Engineer: The target is the SCP2 domain-containing protein from Thermodesulfobacteriota.

Target sequence: MKDILHTNFINETHVQNIAKKWLDSMGPEGAEGFLLLLLKLMDVVFTLNIWSFRDNIKGFNGRYVFHSKDDSIIASASFKNGKMKVYDRIIDKPNVTITFRDDKALTNYLLSPKPDILGSILRQDVTVNGNLCYLYKFAYMAKRLQLLATGQI

Starting binder: SIIDFGIDAFSSLKEAAENNEDDPDEAYLKLYDVSEFLVGKFKKRLEEEEEEEEEEEEEEERRFEEFLGLYERFKERAEEIERRN

Modelled complex:
């Protein structure tokens, strides 16, 4: 039991360190860039079908908008016909829109050792409009990718 | 360093794209797009960090040149793809 918790803590620290290095290196405006990078890397994984990752979006259609209230963060993604596309703009007809209060809200979430989207909503760091099932689908895919990329599964 | 992460990740992704039997052209186009995005971010960071110590700046520039080499390979393949299409 303790060994499992220790292993998970170590792995979570490595991912946090990468996010921290990016944000320290890119300055206060780095949160949007990191979000776009993560989305673009996920797209590469789907395109290459690394770890059979396309299986996660077979038959799935979804349109996602991620932005902050002041639009200092803008990123969108769409899933259609087994393919992902990433945009640096707001797309129309999203199934779910995720609105961060500000850059700090996104930064705090990305640096959290245990990201807790429900807690972020309760703290009003994040507002979600639309179908929450789409958010949970995305969160599942993002977490699975993180675990695969760091060798944790 | 964050540039080291870029080098390691994209070296692995390049190998995966070379072994991709499904659609290597689309894979290279995506790698070109992401690497170009990162080149822009790294270049801006290096220009804004002129206050760092000279030894640290030189090492970071060497890392950037290494990453740039990966980007140039992706760019060459993307240009070849565009000529075919």
């Amino acid at each position: 039991m303790k060994d499992i918790l220790h292993t998970n803590f170590i792995n979570e620290t490595h991912v946090q360190n990468i996010a921290k290095k990016w944000l320290d290196s890119m300055g206060p405006e780095g949160a949007e860039g990191f979000l776009l990078l993560l989305l673009k890397l996920m797209d590469v994984v789907f395109t290459l079908n690394i770890w059979s990752f396309r299986d996660n979006i077979k038959g799935f259609n979804g349109r996602y908008v991620f932005h902050s209230k002041d639009d200092s963060i803008i990123a969108s993604a769409s899933f259609k016909n087994g393919k992902m596309k990433v945009y640096d703009r707001i797309i129309d007809k999203p199934n779910v829109t995720i609105t961060f209060r500000d850059d700090k809200a996104l930064t705090n979430y990305l640096l959290s050792p245990k990201p807790d989207i429900l807690g972020s909503i309760l703290r009003q760091d994040v507002t979600v409009n639309g179908n929450l099932c789409y958010l949970y689908k995305f969160a599942y895919m993002a977490k699975r990718l993180q675990l695969l990329a760091t060798g944790q599964i | 360093s964050i540039i080291d992460f870029g080098i390691d990740a994209f070296s692995s992704l390049k190998e995966a794209a070379e072994n991709n039997e499904d659609d290597p052209d689309e894979a290279y186009l995506k790698l070109y797009d992401v690497s170009e995005f990162l080149v822009g971010k790294f270049k801006k960071r290096l220009e804004e960090e002129e206050e760092e110590e000279e030894e640290e700046e030189e090492e970071e520039e060497r890392r950037f040149e290494e990453f740039l080499g990966l980007y140039e390979r992706f760019k060459e393949r993307a240009e070849e793809i565009e000529r075919r299409n």

Every structure and outcome discussed here is computed rather than measured: a plausible prediction that no experiment has checked.

Engineer: Take S1N/F42Y first. S1 is in the loop before helix 1, and F42 is on helix 2. If this variant were made, would it lose grip on the target?

Analyst: Yes, its predicted grip would loosen greatly, so the starting design stays the current lead. F42 packs against the target's M26, while Y42 makes no steady contact. Position 1 only brushes the target either way. The added hydroxyl probably suits the greasy spot by M26 poorly. R45 also loses its hydrogen bond to the target's S25.

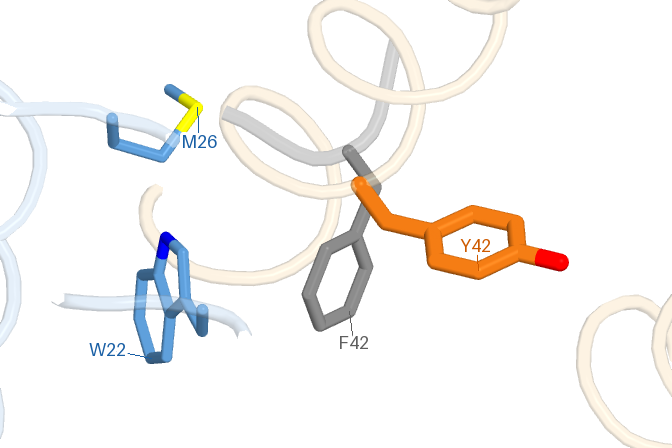
Close-up of F42Y, with the old side chain in gray, the new one in orange and the target's W22 and M26 in blue. In every panel, a dashed line is a polar contact in that particular model; the text follows the consensus of the predictions, so the two can differ.

Engineer: Next, F5E/N19E/D22E/V34T: two edits on helix 1, one in the loop and one on helix 2. Does it reduce binding to the target?

Analyst: Yes, it is predicted to reduce it, though not drastically, and the lead is unchanged. E5 gives up F5's packing on the target's I18 for a salt bridge with K21. E22 keeps D22's salt bridge with R54, T34 still packs on K40, and position 19 touches nothing before or after. The contacts don't explain the decline.

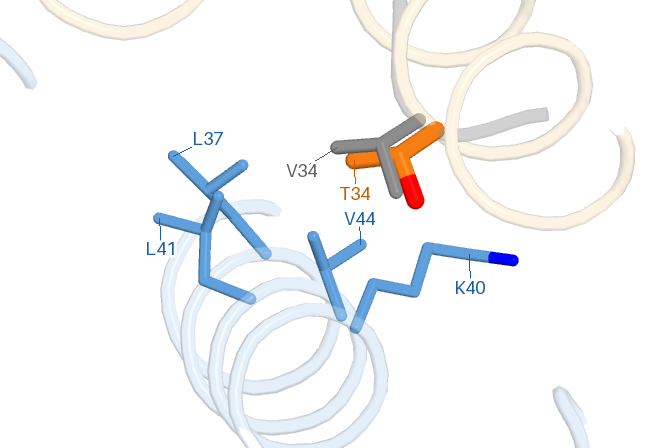
Close-up of V34T, with the target's L37, K40, L41 and V44.

Engineer: F5L/D33F changes F5 on helix 1 and D33 on helix 2. Which direction does binding move?

Analyst: Sharply downward, by prediction, and the current lead stands. F5 had packed on the target's I18, and D33 had formed a salt bridge with its K40. The model finds no reliable placement for this variant, so its new contacts can't be read. Phenylalanine can't replace the charge facing K40, which may contribute, but the two edits aren't separated.

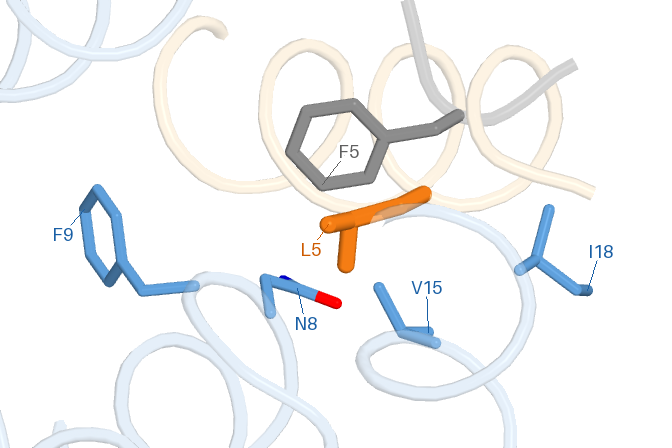
Close-up of F5L, with the target's N8, F9, V15 and I18.

Engineer: Now F5E/F10L/S12A/E53D: three edits on helix 1, and one in a loop far from the target. Could you be kind and say whether the binder then attaches to the target better than before?

Analyst: Yes, it is predicted to attach better, and all four edits carry forward into a new current lead. E5 keeps packing on the target's I18 and adds a salt bridge with K21, a natural pairing of opposite charges. L10 only grazes L41, where F10 had packed. Positions 12 and 53 touch nothing before or after. Elsewhere, N20 gains a hydrogen bond to the backbone of L48, and I2 now reaches S25. No single edit can claim the gain.

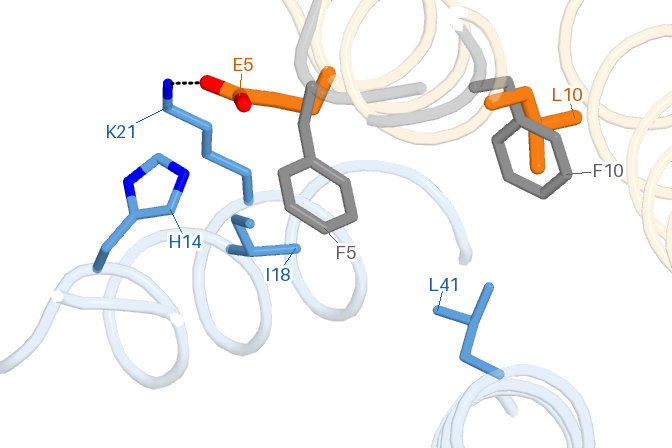
Close-up of F5E and F10L, with the target's H14, I18, K21 and L41.

Engineer: I2K/F37H puts a lysine near the start of helix 1 and a histidine in the middle of helix 2. Does it show enhanced affinity over the current lead?

Analyst: No, its predicted affinity is much diminished, and the lead holds. I2 packs on the target's K21, W22 and S25, and F37 on G33, L36, L37 and K40. With both replaced, the model can't place the binder dependably. A likely factor is that lysine brings positive charge beside K21, while histidine is more polar than the phenylalanine it replaces.

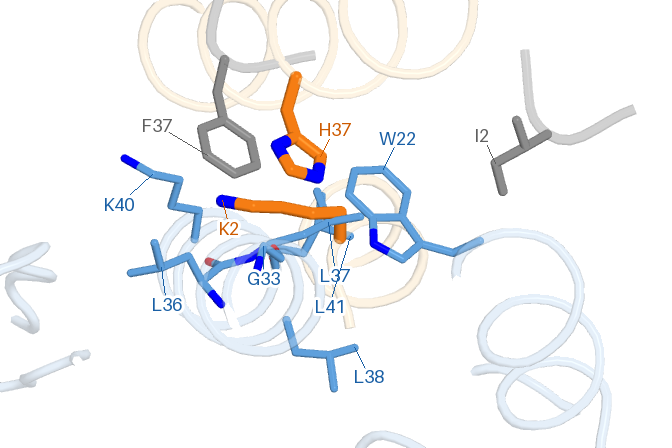
Close-up of F37H and I2K, the variant laid onto the earlier design's pose, with the target's W22, G33, L36, L37, L38, K40 and L41.

Engineer: Consider L10F/D33A/F37L/L38M, one edit on helix 1 and three on helix 2. If this variant were made, would it lose grip on the target?

Analyst: Yes, the model expects a large loss, and nothing carries forward. The lead has D33 bridged to the target's K40, F37 packed on G33, L36, L37 and K40, and L38 on W22 and L37. The variant's pose is too uncertain to show what replaces them. Alanine certainly can't form D33's salt bridge, but the other edits could matter as much.

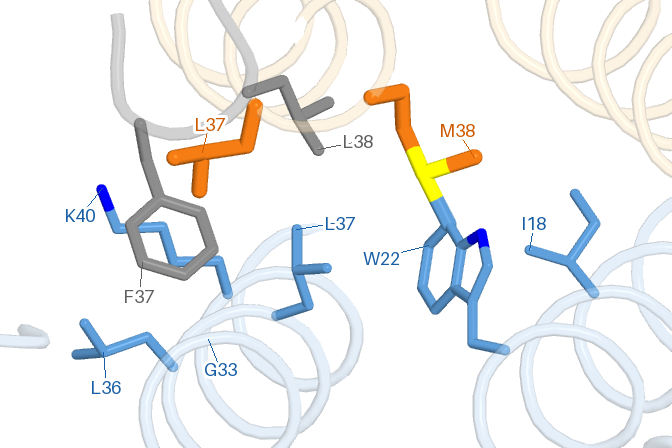
Close-up of F37L and L38M, with the target's I18, W22, G33, L36, L37 and K40.

Engineer: A16G/K41D alters A16 on helix 1 and K41 on helix 2. Does it reduce binding to the target?

Analyst: Yes, the predicted reduction is large, and the lead remains. K41 packs on the target's W22 and M26; the shorter D41 reaches only W22. G16 still brushes L48 but no longer I50. Around them, F42 loses M26, I2 loses S25, and N20's hydrogen bond shifts from the backbone of L48 to that of T47. The shorter side chain probably leaves M26 less covered, though glycine may also loosen helix 1.

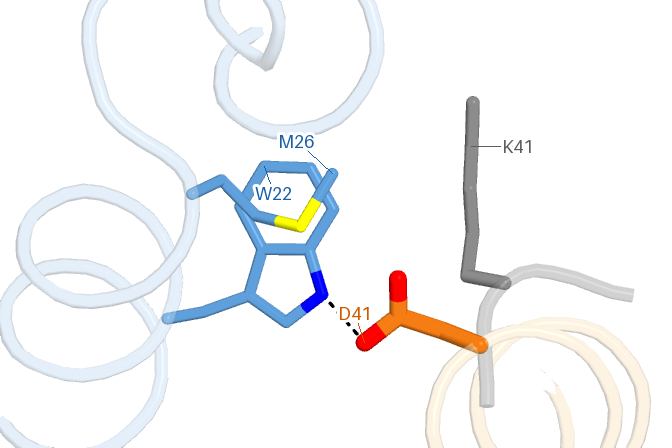
Close-up of K41D, with the target's W22 and M26.

Engineer: V34T/R45Y makes two edits on helix 2. Which direction does binding move?

Analyst: Nowhere; it is predicted to stay about flat, so the lead is kept. T34 makes only glancing contacts with the target's K40 and its neighbors, where V34 had packed on K40. Y45 gives up R45's hydrogen bond to the backbone of S25 but packs on both S25 and M26. F42 loses M26, while A17 gains L48. Tyrosine's broad ring may make up for the lost hydrogen bond.

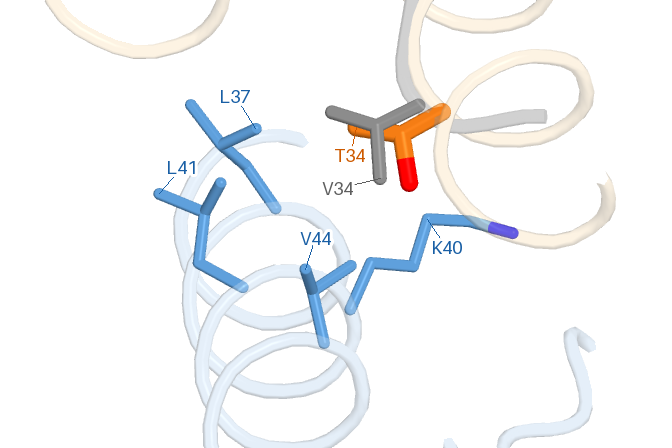
Close-up of V34T, with the target's L37, K40, L41 and V44.

Engineer: How about L13Y/A17L/K30R/D33E, two edits on each helix? Could you say whether the binder then attaches better than before?

Analyst: No, it is predicted to attach far less well, and the lead survives. L13 packs on the target's V44, and A17 lightly touches L48. K30 bridges to D43, packs on T47 and hydrogen-bonds to the backbone of M84, while D33 bridges to K40. No trustworthy pose emerges for the variant. K30R and D33E both preserve charge, so charge loss can't be the reason; the larger side chains may crowd the contact.

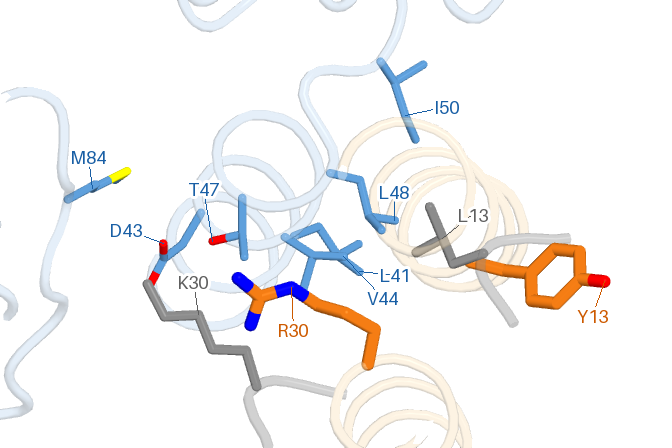
Close-up of K30R and L13Y, the variant laid onto the earlier design's pose, with the target's L41, D43, V44, T47, L48, I50 and M84.

Engineer: E5D/K30V/R45E/E49Q touches helix 1, helix 2 twice and a loop. Does it show enhanced affinity over the current lead?

Analyst: No, the computed affinity is far lower, and the lead is retained. Valine can't make K30's salt bridge with the target's D43, and E45 reverses the charge of R45, which hydrogen-bonds to the backbone of S25. E5 had bridged to K21; E49 had touched nothing. The lost charge at position 30 is a plausible cause, but the pose is unresolved and the edits came together.

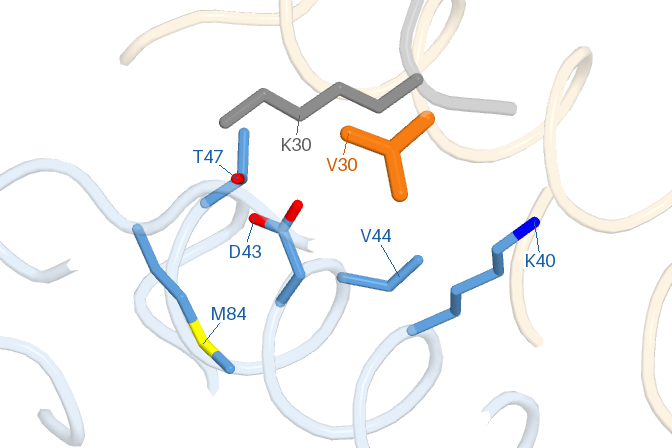
Close-up of K30V, with the target's K40, D43, V44, T47 and M84.

Engineer: In I2V/L13W/A17R/N20W, three edits lie on helix 1 and the last in the loop after it. If it were made, would it lose grip on the target?

Analyst: Yes, a large loss is predicted, and the lead doesn't change. L13 packs on the target's V44, A17 sits lightly by L48, and N20 hydrogen-bonds to L48's backbone. I2 covers K21, W22 and S25. Three of the replacements are much bulkier and may not fit, but the model settles on no clear arrangement that would show it.

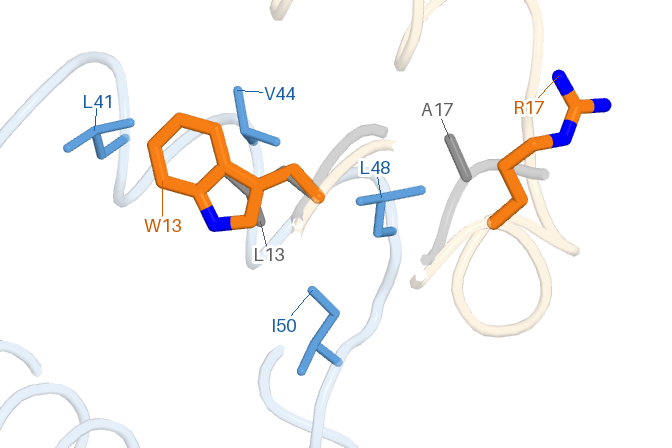
Close-up of L13W and A17R, the variant laid onto the earlier design's pose, with the target's L41, V44, L48 and I50.

Engineer: I2V/L13V/E26N/F37Y trims two helix 1 side chains and changes two on helix 2. Does it reduce binding to the target?

Analyst: Yes, severely, according to the model, so the lead stays put. V2 and V13 are smaller than the residues that pack on the target's W22 and V44. N26 lacks the charge E26 uses to bridge to K83, and Y37 adds a hydroxyl where F37 packs among G33, L36, L37 and K40. Lost greasy contact is a fair guess, but without a dependable pose it can't be pinned to one edit.

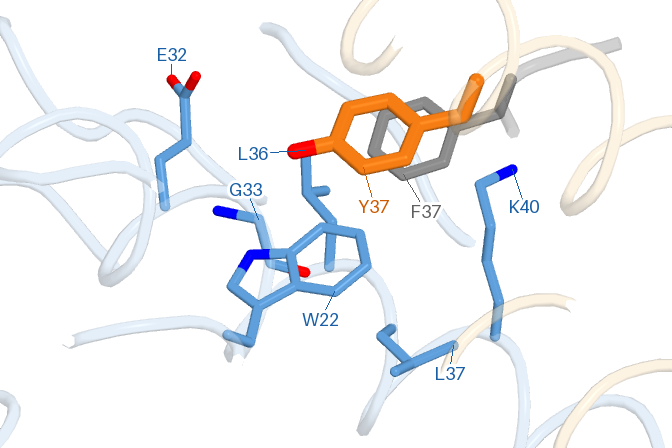
Close-up of F37Y, with the target's W22, E32, G33, L36, L37 and K40.

Engineer: Next is L13T/A16L/L31F/R45K, two edits on each helix. Which direction does binding move?

Analyst: Steeply downward, as predicted, with the lead intact. L16 packs on the target's L48 and F31 covers both V44 and L48, so those two positions gain contact. But T13 loses V44 altogether, and K45 packs on S25 and M26 without R45's hydrogen bond. N20's hydrogen bond to L48 goes too. The smaller, more polar T13 probably costs more than the added bulk returns.

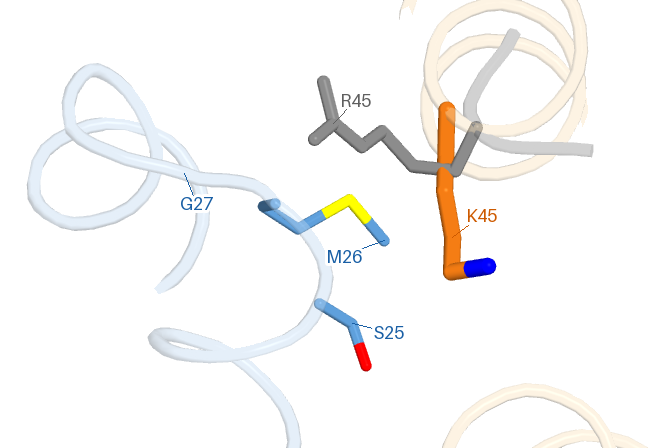
Close-up of R45K, with the target's S25, M26 and G27.

Engineer: L31H/V34P changes two neighboring stretches of helix 2. Could you be kind and say whether the binder attaches better than before?

Analyst: No, much less well, by prediction, and the lead is untouched. L31 packs on the target's V44 and V34 on K40. Proline commonly disrupts a helix when placed mid-way, and histidine is more polar than leucine, so either edit could be to blame. The modelled pose is too doubtful to say which.

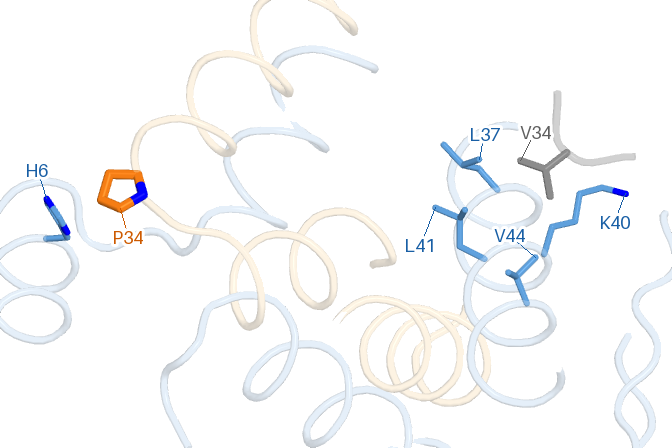
Close-up of V34P, the variant laid onto the earlier design's pose, with the target's H6, L37, K40, L41 and V44.

Engineer: A9I/E48R edits A9 on helix 1 and E48 near the end of helix 2, neither of which touches the target in the lead. Does it show enhanced affinity?

Analyst: Yes, enhanced, the model predicts, and both edits carry forward into a new current lead. I9 packs on the target's L41, and R48 hydrogen-bonds to the backbone of M26. Each turns an idle position into a contact, which likely helps, though their shares can't be separated.

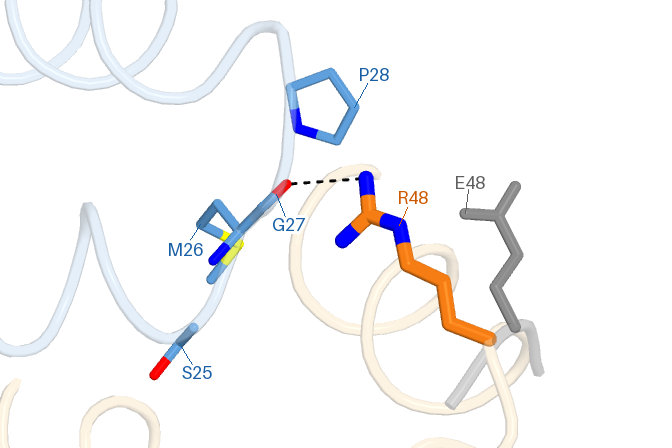
Close-up of E48R, with the target's S25, M26, G27 and P28.

Engineer: I2L/I9F/A16V/D22W makes three edits on helix 1 and one in the loop. If it were made, would it lose grip on the target?

Analyst: Yes, its grip is expected to loosen, though not dramatically, and the lead is kept. L2 still packs on the target's K21 and W22 but loses S25. F9 stays on L41, and V16 brushes L48 and I50 as A16 did. W22 packs on R54 but can't form D22's salt bridge, a probable part of the cost.

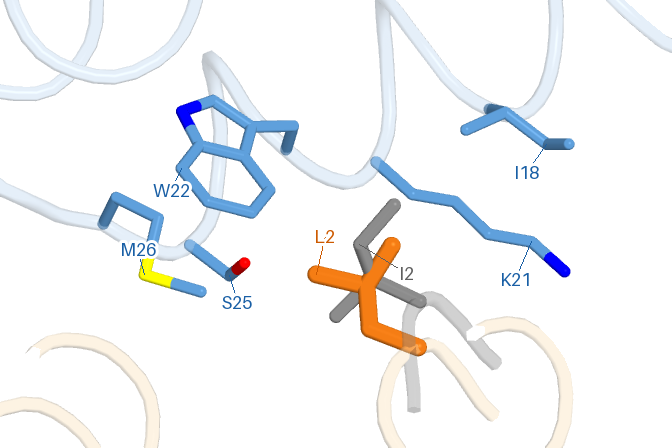
Close-up of I2L, with the target's I18, K21, W22, S25 and M26.

Engineer: A17F/N20T/F37M/R45Y spans helix 1, the loop and helix 2. Does it reduce binding to the target?

Analyst: Yes, by a wide margin in the predictions, and the lead remains. M37 keeps the target's L36, L37 and K40 but loses G33. T20 drops both contacts with L48, F17 adds little, and Y45 packs on S25 and M26 without the hydrogen bond. I9 moves from L41 to H14, and F42 lets go of M26. The losses are spread out, so no edit stands out as the cause.

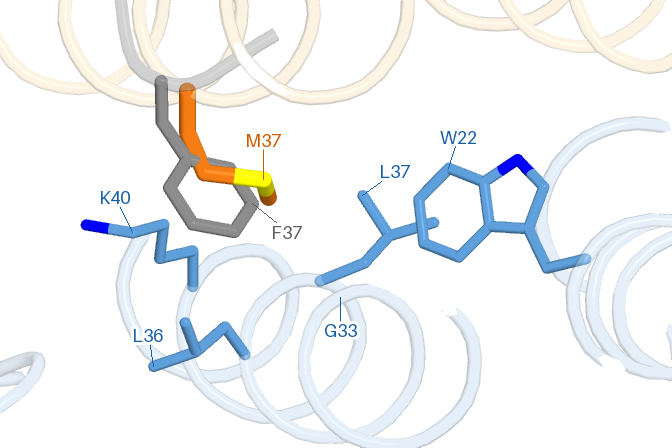
Close-up of F37M, with the target's W22, G33, L36, L37 and K40.

Engineer: I2M/E5W/E26H/V34Q puts two edits on each helix. Which direction does binding move?

Analyst: Far downward, in the model's estimate, and the lead stands. The binder also shifts to a different pose. M2 now packs on the target's L38 and L110, and W5 on L38, M42, A142, L145 and Q146, while H26 and Q34 touch nothing steadily. W5 can't keep E5's salt bridge with K21, and its large greasy ring may favor the other site.

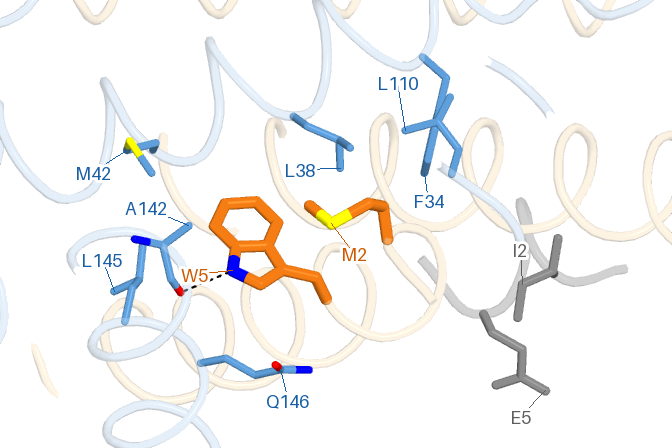
Close-up of E5W and I2M, the old binder laid onto the new pose, with the target's F34, L38, M42, L110, A142, L145 and Q146.

Engineer: I9W/D22L/L38V/F42Y has edits on helix 1, the loop and helix 2. Could you say whether the binder attaches to the target better than before?

Analyst: No, far less well, the model suggests, and the lead holds its place. I9 packs on the target's L41, D22 bridges to R54, L38 packs on W22 and L37, and F42 on M26. Leucine can't make D22's salt bridge, which probably hurts, but the unclear pose hides the other edits' effects.

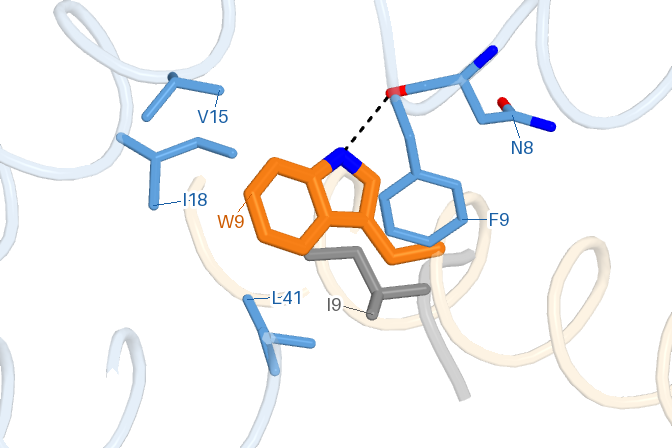
Close-up of I9W, with the target's N8, F9, V15, I18 and L41.

Engineer: Which design ends up best?

Analyst: The one with F5E/F10L/S12A/E53D and then A9I/E48R. It is predicted to bind far better than the starting design.

Final binder: SIIDEGIDILSALKEAAENNEDDPDEAYLKLYDVSEFLVGKFKKRLEREEEEDEEEEEEEERRFEEFLGLYERFKERAEEIERRN

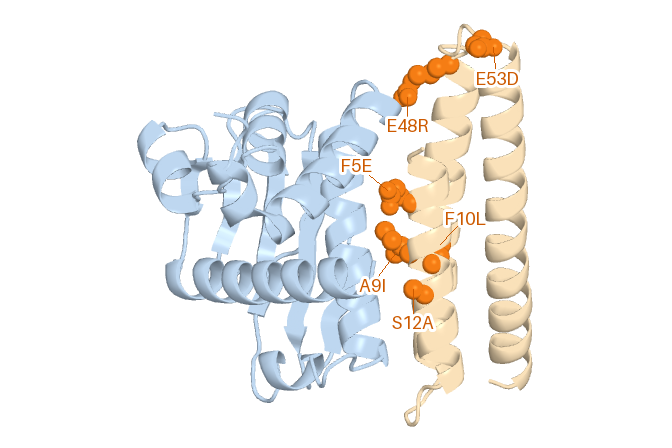
The whole final complex, with the target in pale blue, the binder in pale orange and the side chains that differ from the start as orange spheres.

Engineer: So what does this target want from a binder?

Analyst: The predictions favor a greasy core with charged pairs around it. On the binder, I2, L13, L31, F37, L38 and F42 carry the core, against the target's W22, M26, L36, L37 and V44. Every variant that changes one of them falls, including close swaps such as F37Y and F42Y, though always alongside other edits. I2L, in a bundle with a milder drop, may be the gentlest change.

Around the core, the predictions favor K30 facing the target's D43, D33 facing K40 and D22 facing R54. Matching charge alone isn't enough: K30R and D33E sit in a variant that falls far, and D22E in one that falls less. E5 facing K21 belongs to a gain, but also to an earlier decline. At position 9, isoleucine comes with a gain, while phenylalanine and tryptophan come with losses. R48, reaching the backbone of M26, arrives with that same gain.

Position 34 looks more forgiving: threonine appears in a variant that holds level, whereas proline and glutamine appear in steep drops. R45Y shares that level result but also appears in a steep drop. What the predictions advise against is polar or shortened side chains in the core, lost charges at the rim, and bulk added along helix 1 without a clear place to go.